The binder covers a patch of bacterial ferredoxin:thioredoxin reductase made up of a helix face, neighbouring loops and the C-terminal tail. All structures and binding outcomes here are computed predictions, and none comes from an assay.

Target sequence: MTPEQLLDCLAKSAATKGYYLHADREHCLGTAESLLANKERYGYMCCPCRLACADKQQDSDIICPCVYRDDDIAEYGACFCSFYVSGEHKDDPDFFPDVEERRDPSRGL

Starting binder: SEELIEQINLIVLKIVKEHPKAKFPIMVALQQYFYEGTEETMYRFMYLIAKYGTKEQMERVDELIRRLQ

The two are predicted to dock like this:
Amino acid sequence: MTPEQLLDCLAKSAATKGYYLHADREHCLGTAESLLANKERYGYMCCPCRLACADKQQDSDIICPCVYRDDDIAEYGACFCSFYVSGEHKDDPDFFPDVEERRDPSRGL
Amino acid sequence: SEELIEQINLIVLKIVKEHPKAKFPIMVALQQYFYEGTEETMYRFMYLIAKYGTKEQMERVDELIRRLQ
């Protein structure tokens, strides 16, 4: 699977919930590449903005799309990695809000 | 050790909070360093820490990396 094929799949899935991929295509391609790299490393698409502990069950909350996505988009307009955004921000390639870490930082270690 | 890794991550979280646009590149570099463990991945990560962090943060992360290795 190529990064472009992954982006197409994730965009279609996100659209069913009214979400969009970030407008910066370079950021989106980088995110897709990192998700595929994490799948190679750990066997699952762990969040690129968090540390994987190499245990799928312990990391289940941060497999992309992570369990925090809906709350982060509702509060900040973007997920933690700024990969998924709300419709208000779908055309803004500079939209990188300070999304608070909702996950306990010690989890997954 | 897990404690050293956690301490590095907590400092990184503070840096990326001050620089949200840099969160993705910093965290990807950290992931690559922890997985590959090469001098090249370490230097790529430390370059970003030096660029976005304070001198004190950079020196603390450098110390923690030396202890981790």

The binder's second helix lies across the target's helix and its P48 to L51 loop, while the first reaches the tail at target L109. Each mutant is compared with the baseline, meaning the best design so far.

K23W+Q31F, within the binder's second helix, strongly disfavors predicted binding. In the baseline, binder K23 hydrogen-bonds to the backbone of target F80 and V99, and binder Q31 to target N38 and the backbone of C47, P48 and R50. The mutant cannot be placed reliably on the target. Bulky aromatics probably cannot replace those polar contacts, but the two swaps' effects can't be separated.

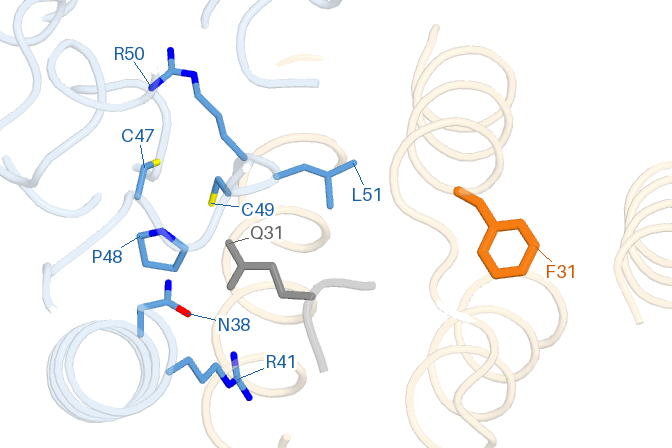
Q31F, overlaid on the earlier pose, near target N38, P48 and R50, with the old side chain gray, the new one orange and target residues blue. Each close-up shows one of several predicted models, with close polar atoms joined by dashes; the text counts only contacts that most of the models share.

The predicted outcome for Y35W, against the baseline, is a wash. Either ring rests against target R41 and Y42, so the larger indole seems to add little.

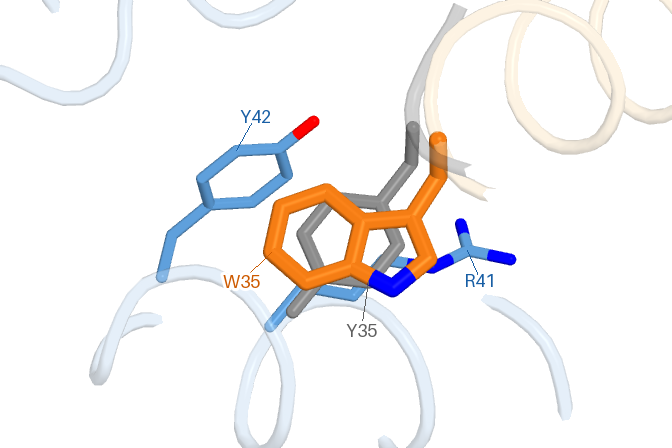
Y35W beside target R41 and Y42.

The F24I mutant's predicted affinity drops sharply. Binder F24 spans the target helix (H27, G30, T31, S34) and loop (P48, C49). Isoleucine keeps the loop and picks up target C81 but loses the helix, and binder K23 loses its bond to target V99. Reaching the helix may be what matters here.

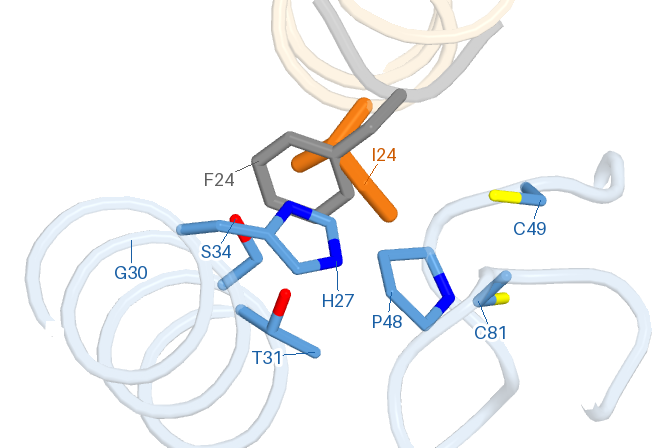
F24I among target H27, T31, P48, C49 and C81.

E6D+L10M comes out as inconsequential for modelled binding. Shortening binder E6 removes its contact with target L109, and neither residue at binder position 10 holds a steady contact. The glutamate apparently contributes little.

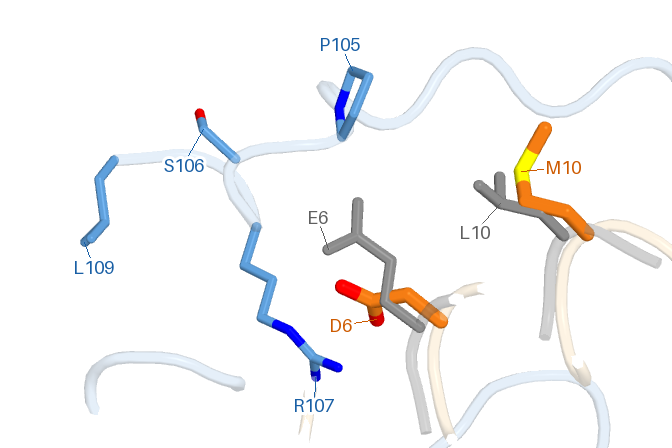
E6D+L10M near target P105, S106, R107 and L109.

It would seem that E2K leaves predicted affinity higher, and it joins the baseline. Lysine still lies against target L109 and adds a hydrogen bond to its backbone. That bond comes and goes in later models, so having a positive charge near the end of the target chain may also count.

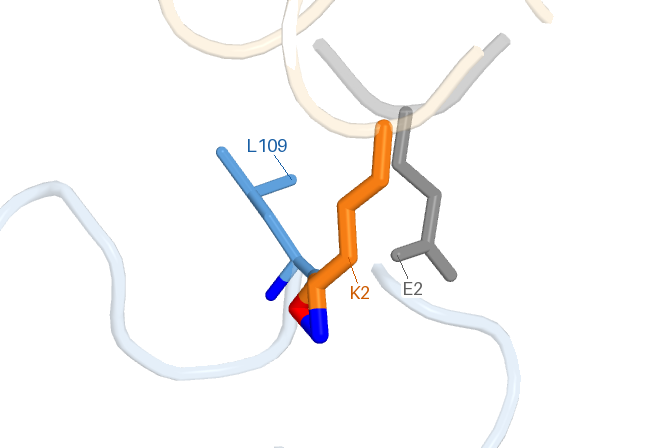
E2K beside target L109.

The F24L mutant is a keeper, predicted to bind better, and becomes the baseline. Leucine gives up target S34 but holds H27, G30, T31, P48 and C49. Elsewhere, binder Q31 trades bonds to the target C47 and P48 backbone for one to Y42, and binder K21 loses its salt bridge to target D94. Leucine branches farther from the backbone than isoleucine, which plausibly lets it bridge helix and loop while fitting more easily than a rigid ring.

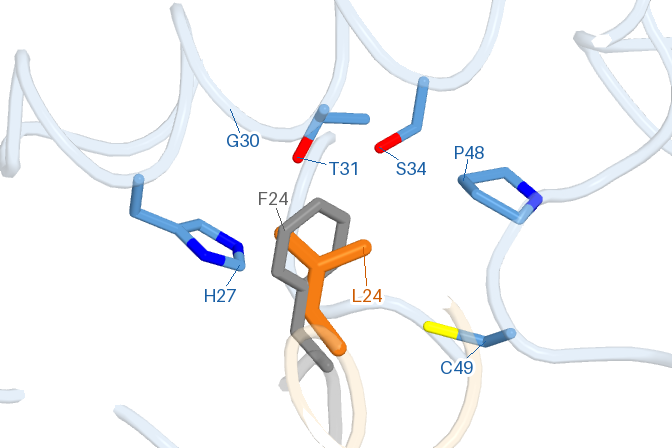
F24L among target H27, G30, T31, P48 and C49.

M27H, in the middle of the interface, disfavors predicted binding. Methionine runs along target C49, R50 and L51, whereas histidine touches only C49, hydrogen-bonding to its backbone. Binder L24 also loses hold of target C49. The new polar bond apparently doesn't repay the loss of flexible, nonpolar coverage.

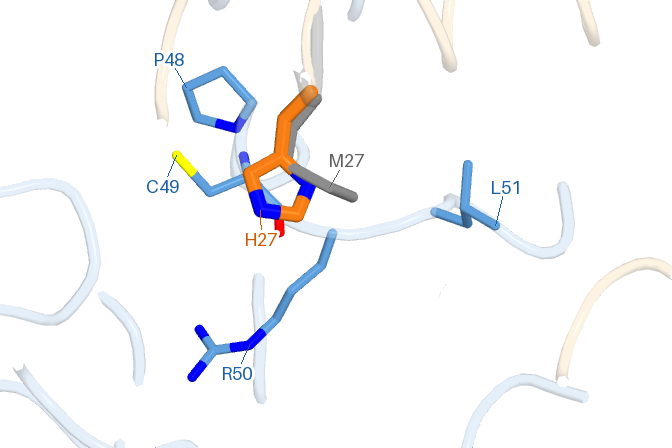
M27H against target P48, C49, R50 and L51.

Set against the baseline, E6M is a wash for computed binding. Methionine meets target L109 just as glutamate does, and binder Q31 reshuffles its hydrogen bonds. Simply making position 6 nonpolar doesn't appear to be enough.

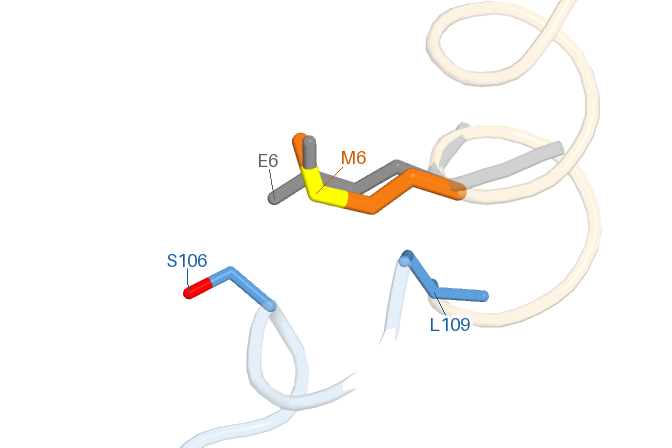
E6M near target S106 and L109.

The M58R mutant's expected affinity is maintained. This position is on the binder's fourth helix, and neither side chain engages the target. Hydrogen bonds shift at binder K2 and Q31, with no net effect.

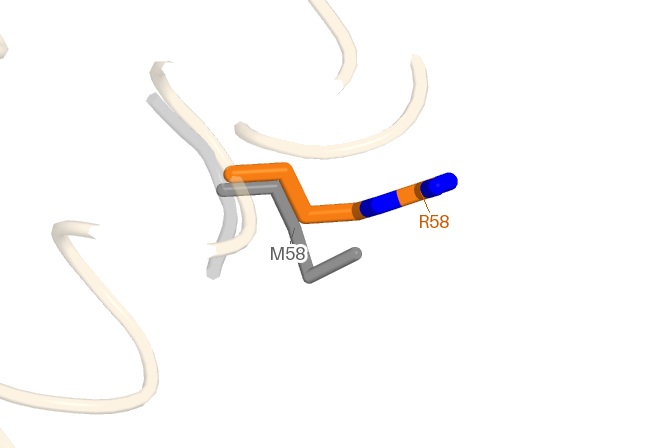
M58R, with no target residue close enough to draw.

For S1P, the predicted verdict is inconsequential. Serine and proline both stay clear of the target at the binder's N-terminus, which fits the unchanged result.

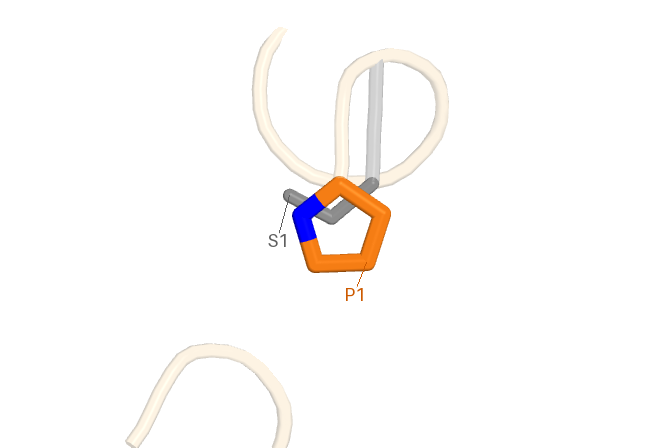
S1P, with no target residue within drawing range.

E6L+F34I appears to leave modelled affinity higher, and both swaps enter the baseline. Binder L6 reaches target S106 as well as L109, and binder I5 now also meets target L109. Binder I34 keeps the contact that phenylalanine makes with target L51. Snugger nonpolar packing along the tail is a reasonable explanation, but neither swap is tested alone.

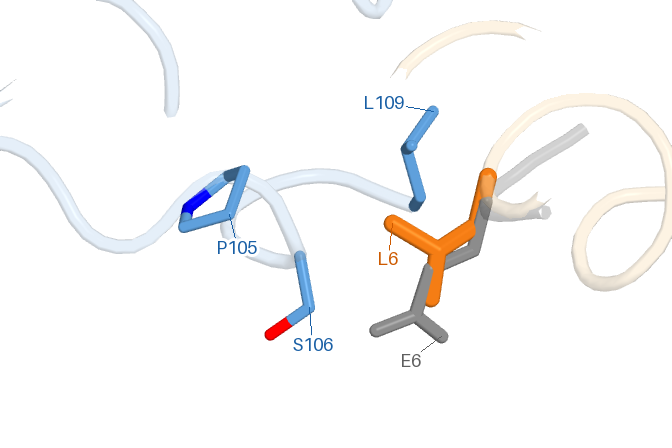
E6L beside target P105, S106 and L109.

The Q32D+I34L mutant brings no predicted gain and no loss. Binder Q32 only grazes target R41, whereas D32 forms a salt bridge with it, as does binder E36. Leucine at 34 stays on target L51. The bridges may only repay the cost of taking charges out of water, or the swaps may offset each other.

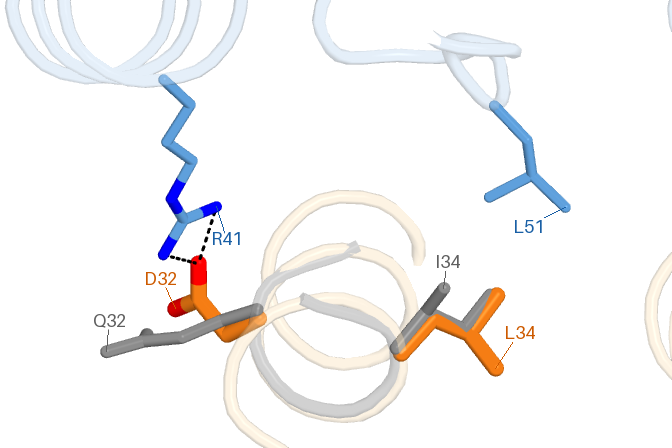
Q32D+I34L with target R41 and L51.

L24A+L30E, on the binder's second helix, disfavors computed binding. Alanine merely brushes target H27 and C49, giving up leucine's broad contact. Binder E30 still meets target L51, but sets a charge against a nonpolar side chain. Either swap could account for the loss.

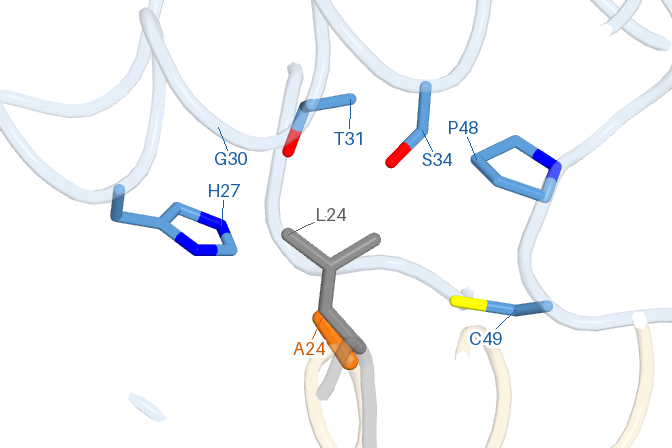
L24A among target H27, G30, T31, P48 and C49.

The predicted outcome for K21W is a wash relative to the baseline. Tryptophan leans on target F96 as lysine does, so an aromatic partner for that ring offers no evident advantage.

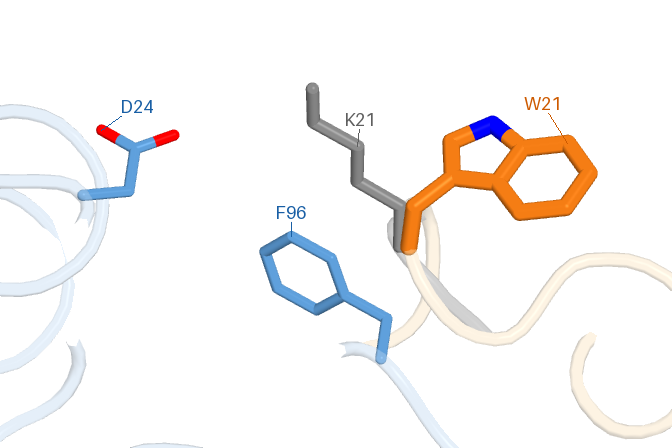
K21W near target D24 and F96.

The K21R mutant's predicted affinity holds steady. Arginine keeps target F96 and adds a salt bridge and a backbone hydrogen bond to target D94. These links are probably too exposed to water to be worth much.

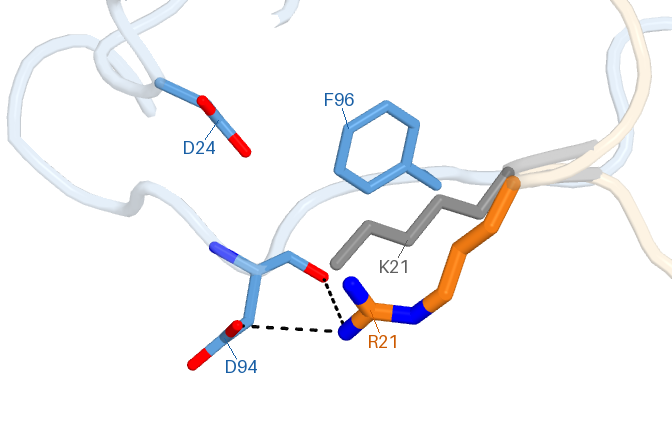
K21R near target D24, D94 and F96.

The computed verdict on E63S is inconsequential. Neither residue makes a lasting target contact from the binder's fourth helix. Binder I5 slips off target L109, as in both position 21 mutants, suggesting that this contact is marginal.

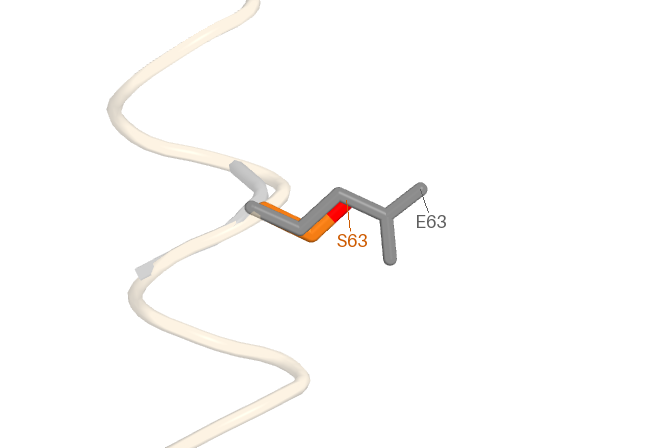
E63S, with no target residue near enough to show.

The best design overall is E2K+E6L+F24L+F34I, which has a confidently modelled interface and is predicted to bind far better than the start.

Final binder: SKELILQINLIVLKIVKEHPKAKLPIMVALQQYIYEGTEETMYRFMYLIAKYGTKEQMERVDELIRRLQ

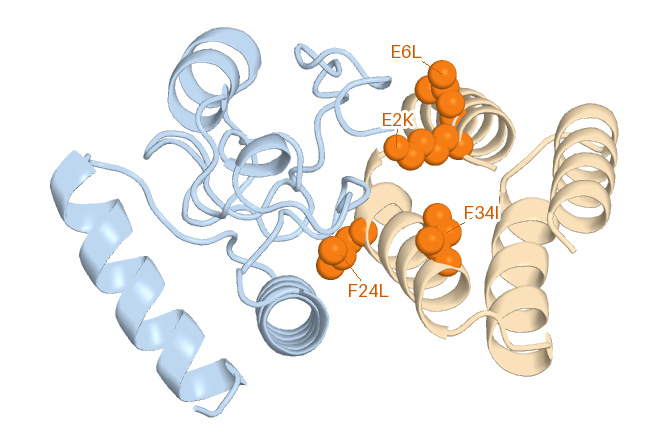
The whole final complex, with the target pale blue, the binder pale orange and the side chains that differ from the start as orange spheres.

For this target, the predictions favor a nonpolar core on the binder's second helix, where shape counts. Position 24 should reach both the target helix and its P48/C49 loop: leucine does best, phenylalanine next, and isoleucine poorly. Methionine suits position 27 better than histidine. Binder L30 and an aliphatic residue at 34 cover target L51, while tyrosine or tryptophan at 35 meets target R41 and Y42. Binder K23 and Q31 supply hydrogen bonds to the target backbone and look worth keeping. Along the target's tail, the models prefer lysine at binder position 2 and leucine at 6, the latter tested only alongside I34.

The predictions argue against putting aromatics at binder 23 and 31 together, and against shrinking 24 while charging 30. Extra salt bridges to target R41 or D94 show no predicted benefit, and neither do the swaps away from the interface.